# Side-chain replacements in a minibinder against a chondroitin proteoglycan 4 domain-containing protein

Target, from Rhabditida: MVRQCGCGEVEGCLGGAHAGFLQCADQCQNHVAAMGASYPALRQCMVQKEAAIGAVANCQKGRLANSCSRGGGGMVQKRYPETLKLAAFTEVNQILQRSGIQAEAKAFISVGKKFATCVMKCMDRGSAGACFKKLGCGLDLPPDSVLVQSTKQCAISSGFNTAGVRQLCNCVAGSGVRNLAPLCNRIVIS

Starting binder: QDFLYDLFYKGVALGFVAGLFLVPFGPILYLIVFQKRIDEGLDDDEFEEAIEEFFDDLEDFLNN

Folding the sequences together gives this model.
């Protein structure tokens, strides 16, 4: 158990301006050649989904609005990355098994992880981690399995359902990631 | 605009860039690496290594 984080103190740790998603993707574009992608074409796929990405974020913000305290917060369960990782990996694997695309998904992650890592480092740069460690607080979140299912529902309701993910898959395949093309019709998110 | 929106937006962006079928899980995947950064006080280079290790762990999990 740890004390619940105040919303104001967490915002204090985040500090100044953050680079945007597309700005960071532009800075990391030298990594997409390993995926076989033309960056201008891949970028167009990202632009087309930017509104849907924001919608998922708003859905999650709404569901978890009380995860930080605005006054009089109590004690909450400490979250452990390893238990949350196991819960999330289990659900991802079940979706990929139902779709019959585990090997293809693994291969795509393997060629894309340098790009993804570069973008995330760019978006999350700074010393916020040391600030948060000093706070010694936690967020009031549902149990791991409930949180995973809630996250999935927000994505689905915001357009990252079976049809939306297949459309995105075909867009990315068209950018030069040709190995994706035969699997796009097999993806099932529902 | 606020902490929660920013947190979950970064999460969805992670799922999107990591793999299009990971978009539904992006916020959770980001929370995993972000919580590790918080707990250990990781700098940018150590955080980069943690993200790479996270993807390696996912790849290994999918082999099983």
């Amino acid at each position: 158990m740890v004390r619940q984080c105040g919303c104001g103190e967490v915002e204090g740790c985040l500090g100044g301006a953050h680079a945007g998603f597309l700005q960071c993707a532009d800075q990391c574009q030298n990594h997409v050649a390993a995926m076989g992608a033309s960056y201008p074409a891949l970028r167009q796929c990202m632009v087309q989904k930017e509104a849907a990405i924001g919608a998922v974020a708003n859905c999650q913000k709404g569901r978890l609005a009380n995860s930080c305290s605005r006054g009089g917060g109590g004690m909450v369960q400490k979250r452990y990355p390893e238990t949350l990782k196991l819960a999330a990996f289990t659900e991802v694997n079940q979706i990929l098994q139902r779709s019959g695309i585990q090997a293809e998904a693994k291969a795509f992650i393997s060629v894309g992880k340098k790009f993804a890592t570069c973008v995330m480092k760019c978006m999350d740069r700074g010393s916020a981690g040391a600030c948060f460690k000093k706070l010694g607080c936690g967020l009031d979140l549902p149990p791991d399995s409930v949180l995973v299912q809630s996250t999935k529902q927000c994505a689905i309701s915001s357009g990252f359902n079976t049809a939306g993910v297949r459309q995105l898959c075909n867009c990315v395949a068209g950018s030069g990631v040709r190995n994706l093309a035969p699997l796009c019709n097999r993806i099932v998110i529902s | 605009q606020d902490f929660l929106y920013d947190l979950f937006y970064k999460g969805v962006a992670l799922g999107f860039v990591a793999g299009l079928f990971l978009v539904p899980f992006g916020p959770i995947l980001y929370l995993i690496v972000f919580q590790k950064r918080i707990d250990e006080g990781l700098d940018d280079d150590e955080f980069e290594e943690a993200i790479e290790e996270f993807f390696d762990d996912l790849e290994d999990f999918l082999n099983n």

The 64-residue binder sets three helices against a largely helical site. The target offers hydrophobic surfaces around Phe21, Phe89 and Leu168, alongside charged residues such as Lys113 and Asp124. All structures and outcomes here are computed predictions for this interface, not measurements.

Each round modifies the parent sequence, the best design so far. Replaced residues are the binder's, and the partners they touch are the target's.

## The central helix and the chain ends

Round 1. Binder Ile28 rests against target Leu84, Leu147, Val148 and Thr151, and Leu62 against Asn93, Leu96 and Lys106. What happens to affinity when Ile28→Val + Leu62→Ile is introduced?

Result: Predicted affinity rises, and both replacements enter the parent sequence. Val28 keeps the same partners, while Ile62 trades Asn93 for Gln102. Elsewhere, binder Asp39 gains a salt bridge to Lys78. Subtly better fit may be responsible, but neither replacement is tested alone.

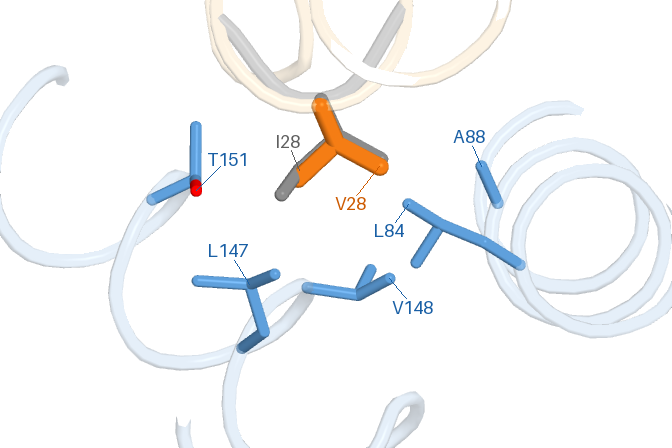
Ile28→Val, old side chain gray and new orange, with target Leu84, Leu147, Val148 and Thr151 in blue. In every panel, a dashed line is a polar contact in that particular model; a bond that most other predictions lack is treated as absent in the text.

Round 2. Binder Phe3 touches target Val10, Glu11, Leu14 and Phe132, while Leu58 touches Phe89 and Ile109. Suppose Phe3→Asn + Leu58→Ile were introduced. What would happen to binding?

Result: It is predicted to weaken, so the parent sequence stands. Ile58 keeps its partners, but Asn3 loses Val10 and Phe132. A small amide probably covers this hydrophobic patch less well than a ring.

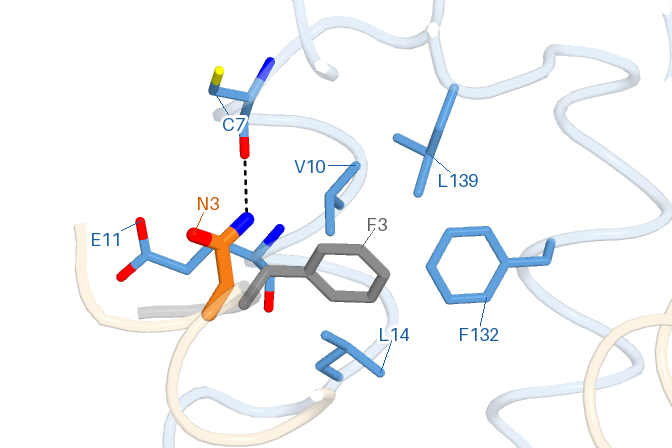
Phe3→Asn beside target Val10, Glu11, Leu14 and Phe132.

Round 3. Binder Asp56 and Glu59 form salt bridges with target Lys113, and Glu59 also meets Lys106, Ile109 and Ser110. What's the binding verdict on Asp56→Lys + Glu59→Asp?

Result: Indifferent: no real change is predicted, and neither is kept. Lys56 has no steady partner and Asp59 reaches only Lys106, suggesting that the Lys113 bridges add little.

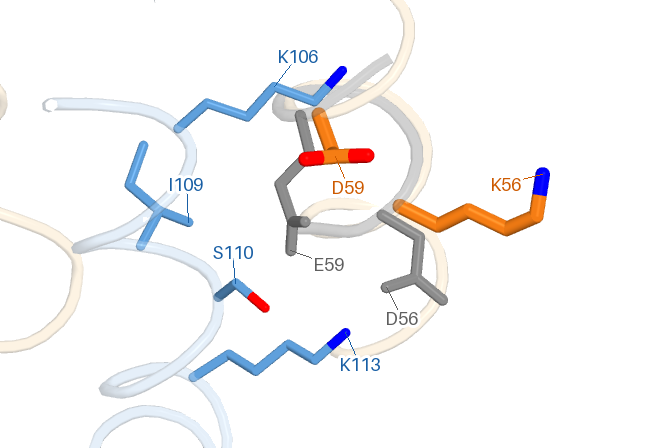
Asp56→Lys + Glu59→Asp near target Lys106, Ile109, Ser110 and Lys113.

Round 4. Binder Asp2 pairs with target Lys61 but lies near the like-charged Glu11. Leu20 contacts Phe108, Leu168, Cys169, Val172 and Leu180. Is this binder improved by Asp2→Asn + Leu20→Val?

Result: It appears so in the prediction, and both are carried forward. Asn2 gives up the salt bridge and makes a backbone hydrogen bond to Glu11. Val20 exchanges Phe108 and Leu180 for Val165. Relief of charge repulsion, a more compact fit, or both could contribute.

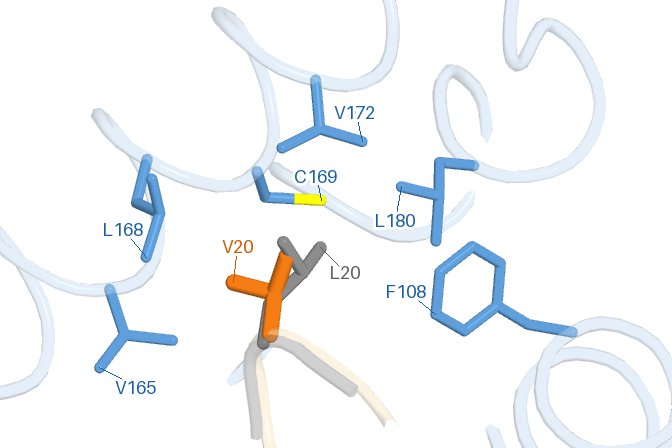
Leu20→Val among target Phe108, Val165, Leu168, Cys169 and Val172.

## Contacts along the helices and their edges

Round 5. Binder Tyr30 lies against target Met120 and hydrogen-bonds to Asp124, while Leu58 meets Phe89 and Ile109. What happens to affinity with Tyr30→Ile + Leu58→Trp?

Result: Computed affinity falls, and the pair is dropped. Trp58 adds Val92, but Ile30 only grazes Met120 and has no hydroxyl for Asp124. That loss is a plausible cause, though position 58 may also prefer leucine.

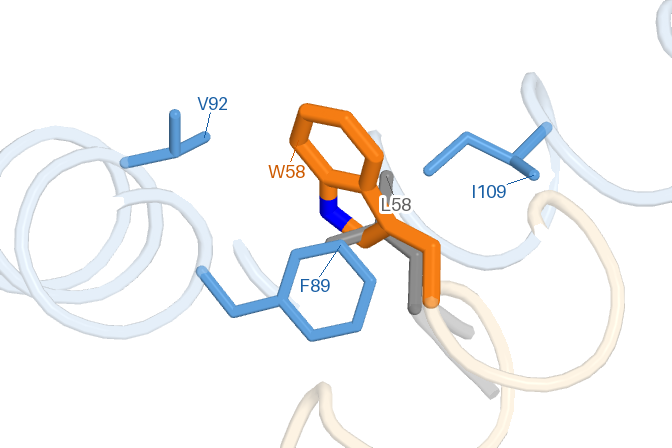
Leu58→Trp beside target Phe89, Val92 and Ile109.

Round 6. Binder Gln35 touches target Pro81, and Ile51 touches Thr117 and Met120. Suppose Gln35→Tyr + Ile51→Asn were introduced. How would binding respond?

Result: Little change is predicted, so the parent sequence stays. Tyr35 adds Arg79, while Asn51 loses Met120. These effects may be small or may cancel.

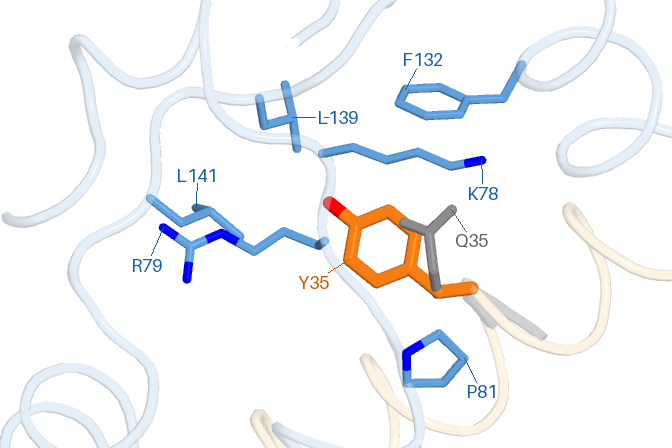
Gln35→Tyr near target Lys78, Arg79 and Pro81.

Round 7. Binder Val12, in the first helix, sits against target Ile53 and Val56. Ile38, in the second, meets Phe132 and Lys133. What's the verdict on Val12→Phe + Ile38→Asp?

Result: Unfavorable: much weaker predicted binding, and both are discarded. Phe12 leaves Ile53 and reaches Thr151 and Ala155, while Asp38 hydrogen-bonds to the backbone of Cys131, Phe132 and Lys133. Salt bridges to target Lys78 and Lys121 disappear. The ring may be too bulky, or stripping water from the carboxylate may cost more than its bonds repay.

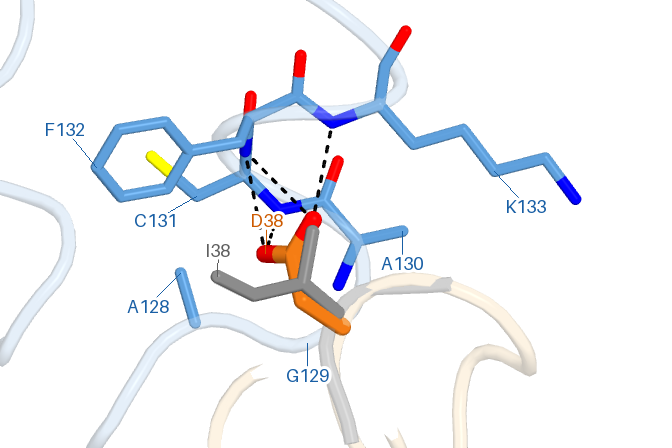
Ile38→Asp beside target Ala130, Cys131, Phe132 and Lys133.

Round 8. Binder Gln1 hydrogen-bonds to the backbone of target Ala65, and Asp39 pairs with Lys78. Is the binder improved by Gln1→Met + Asp39→Glu?

Result: It appears not; modelled binding hardly changes, and neither is retained. Met1 merely brushes Glu11, and Glu39 skims Lys78, Arg79 and Pro81. The old polar contacts seem dispensable.

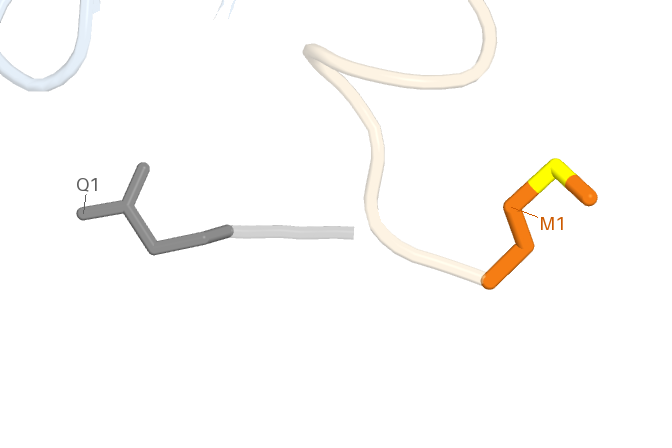
Gln1→Met, with the old binder overlaid on the new pose and no target residue near enough to draw.

Round 9. Binder Glu40 grazes target Lys133, while Ile51 meets Thr117 and Met120. What happens to affinity with Glu40→Trp + Ile51→Asn?

Result: Predicted affinity holds steady, as does the parent sequence. Trp40 finds no lasting partner, and Asn51 keeps the same neighbours. Together with round 6, this suggests that position 51 tolerates a polar side chain.

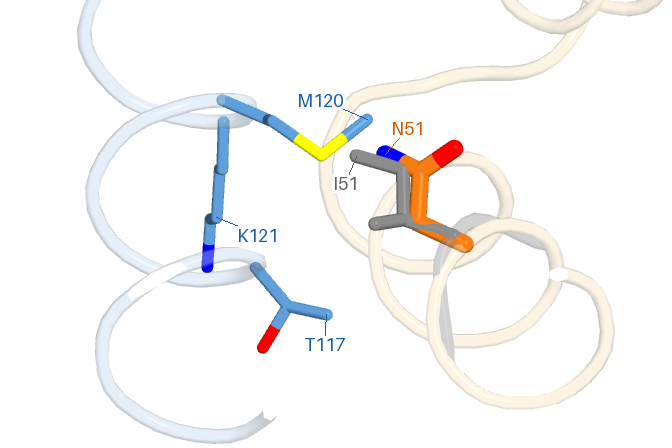
Ile51→Asn near target Thr117, Met120 and Lys121.

Round 10. Binder Arg37 forms a salt bridge and a hydrogen bond with target Asp124. Asp57 pairs with Lys85 and touches Phe89. Suppose Arg37→Tyr + Asp57→Trp were introduced. What would binding do?

Result: It would be expected to weaken, so both are rejected. Tyr37 turns to Gly129 and Ala130, and Trp57 leans on Lys85 without pairing charges. Binder Phe21 also loses Phe108 and Ile109, so disturbed packing may matter alongside the lost salt bridges.

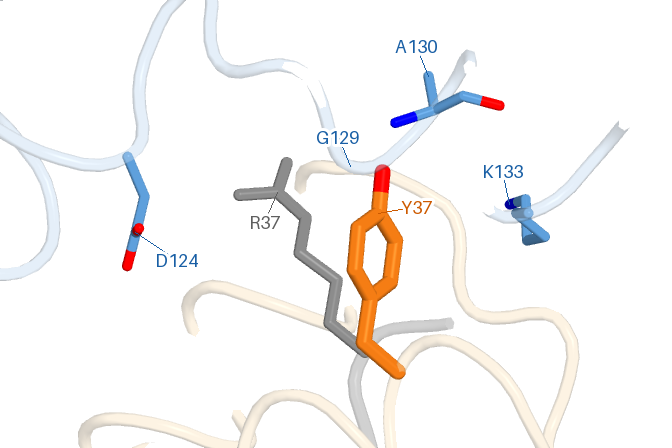
Arg37→Tyr beside target Asp124, Gly129 and Ala130.

## The patch around target Leu168 and the flanking helices

Round 11. At the start of the second helix, binder Val20 contacts target Val165, Leu168, Cys169 and Val172. Binder Phe21 contacts Leu96, Ala105, Phe108 and Ile109. What's the verdict on Val20→Pro + Phe21→Pro?

Result: Favorable: stronger predicted binding, and both join the parent sequence. Pro20 keeps all but Val165, while Pro21 meets Leu96, Ile101 and Ile187. Proline restricts the backbone and often suits a helix's first turn, so the pair may steady this corner while keeping it nonpolar.

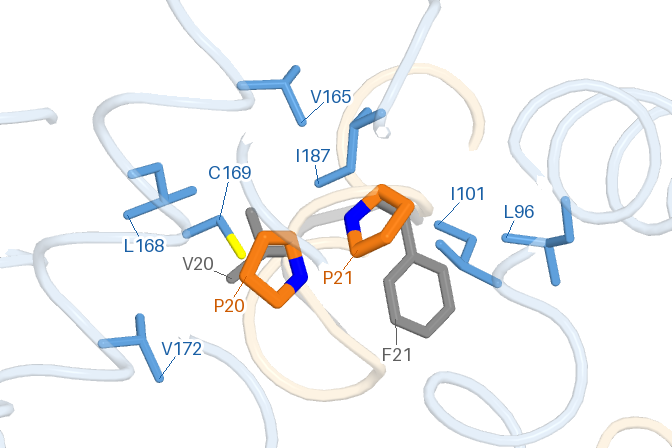
Val20→Pro + Phe21→Pro among target Leu96, Ile101, Leu168, Val172 and Ile187.

Round 12. Binder Glu59 pairs with target Lys113 and touches Lys106 and Ser110. Asn63 makes a backbone hydrogen bond to Asn93. Is the binder improved by Glu59→Arg + Asn63→Glu?

Result: Apparently not; computed binding is about the same, and neither is kept. Arg59 contacts Lys106 and Ile109 but brings positive charge near Lys113. A new salt bridge from Glu63 to Lys106 may offset any repulsion.

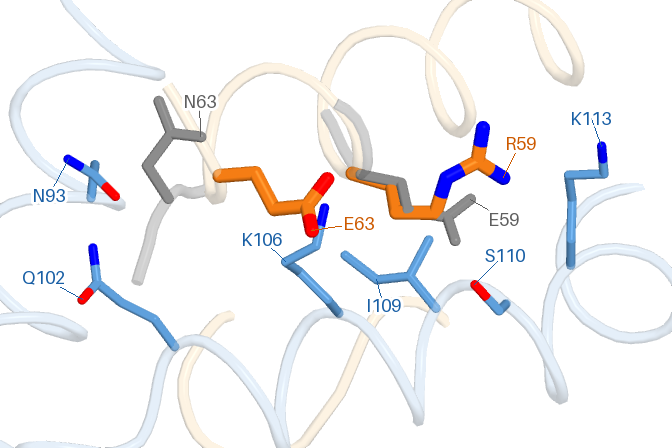
Glu59→Arg + Asn63→Glu near target Asn93, Lys106, Ile109 and Lys113.

Round 13. In the third helix, binder Glu52 touches target Thr117, and Asp57 pairs with Lys85. What happens to affinity with Glu52→Leu + Asp57→Ser?

Result: Modelled affinity holds steady, leaving the parent sequence unchanged. Leu52 shifts to Lys113, and Ser57 only brushes Lys85 and Phe89. Losing the Lys85 bridge therefore seems insufficient to explain round 10.

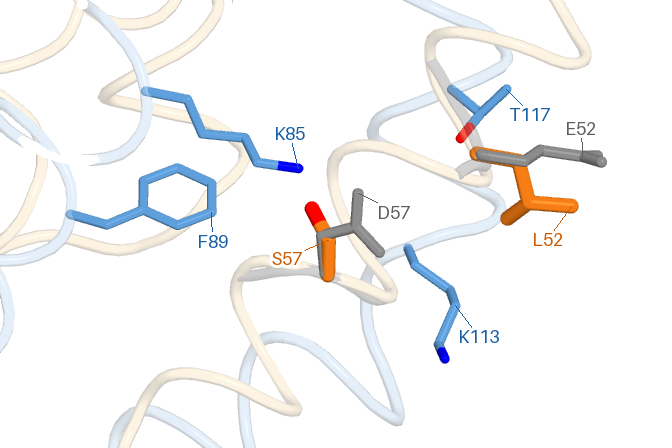
Glu52→Leu + Asp57→Ser beside target Lys85, Phe89, Lys113 and Thr117.

Round 14. Binder Ala18 scarcely reaches target Phe108 and Ile109, and Phe47 rests on Asp124. Suppose Ala18→Ile + Phe47→Met were introduced. What would happen to binding?

Result: Little change is expected, and the pair is set aside. Ile18 settles against Ile109 and Met47 keeps Asp124, but binder Pro21 trades Leu96 for Phe108. The packing seems merely redistributed.

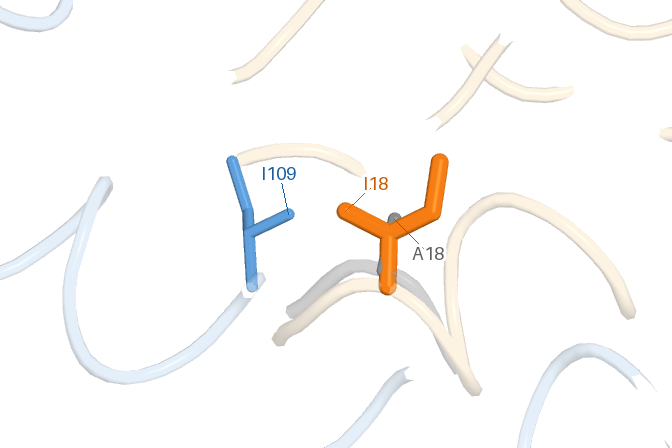
Ala18→Ile beside target Ile109.

Round 15. Binder Asn2 touches target Lys61, while Tyr5 covers Gly54, Ala57 and Asn58. What's the verdict on Asn2→Arg + Tyr5→Ser?

Result: Indifferent: predicted binding is similar, and neither is adopted. Arg2 forms a salt bridge with Glu11, and Ser5 hydrogen-bonds to Lys61. These polar gains may balance the lost aromatic packing.

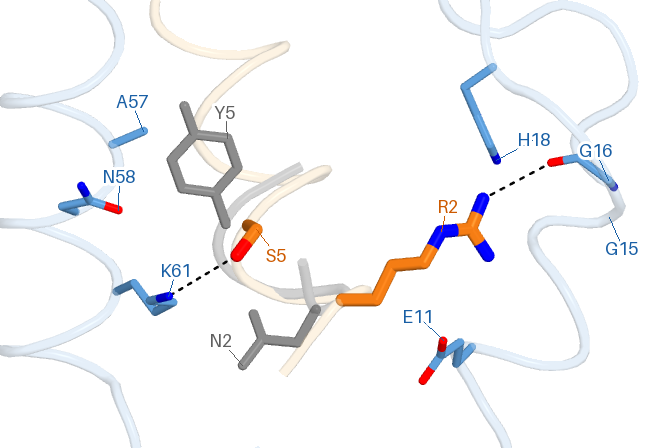
Asn2→Arg + Tyr5→Ser near target Glu11, Gly16, Ala57, Asn58 and Lys61.

Round 16. Binder Pro20 sits against target Leu168, Cys169 and Val172, and Ile32 against Leu84 and Lys85. Is the binder improved by Pro20→Leu + Ile32→Val?

Result: It appears not; predicted binding worsens sharply, and the parent sequence stands. Leu20 loses Val172 despite its greater size, whereas Val32 keeps its partners and adds Pro81. With rounds 4 and 11, this suggests that position 20 prefers a compact residue, although it never changes alone.

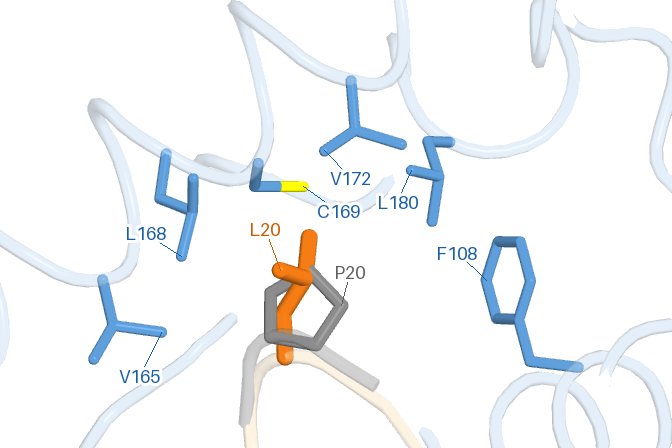
Pro20→Leu among target Val165, Leu168, Cys169 and Val172.

Round 17. Binder Val17 contacts target Phe21, Phe115, Ala116 and Val119, and Phe55 also touches Ala116. What happens to affinity with Val17→Leu + Phe55→Val?

Result: Computed affinity holds steady, and neither is carried forward. Leu17 adds Met120, while Val55 moves to Lys113. Extra packing at one position may compensate for less at the other.

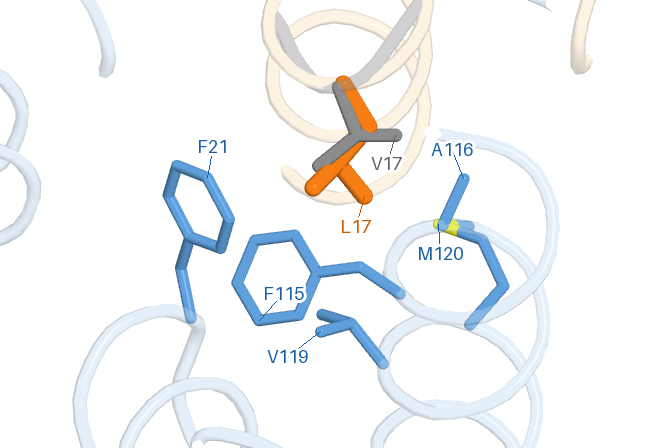
Val17→Leu among target Phe21, Phe115, Ala116, Val119 and Met120.

## The whole interface

The best design carries Asp2→Asn + Leu20→Pro + Phe21→Pro + Ile28→Val + Leu62→Ile. It ranks far above the start, with a confidently predicted interface.

Its sequence: QNFLYDLFYKGVALGFVAGPPLVPFGPVLYLIVFQKRIDEGLDDDEFEEAIEEFFDDLEDFINN

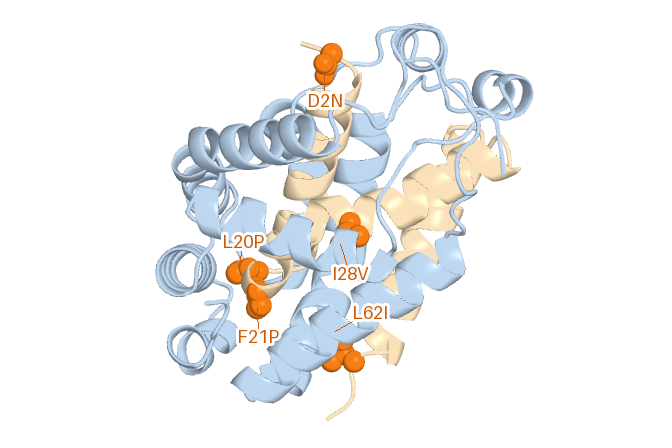
The final complex, target pale blue and binder pale orange, with side chains that differ from the start as orange spheres.

The predictions favor broad nonpolar coverage, though paired replacements make each positional preference an inference. On the binder, they point to compact, rigid residues at 20 and 21, facing target Leu168 and Leu96, an aromatic ring at 3, and aliphatic side chains at 12, 28, 38, 58 and 62. Tyrosine at 30 supplies both packing and a hydrogen bond to target Asp124, and arginine appears worth keeping at 37.

Salt bridges to target Lys78, Lys85 and Lys113 seem negotiable. The predictions caution most against leucine at 20 combined with valine at 32, and a bulky ring at 12 combined with an acid at 38. They also discourage giving up the rings at 3 and 30.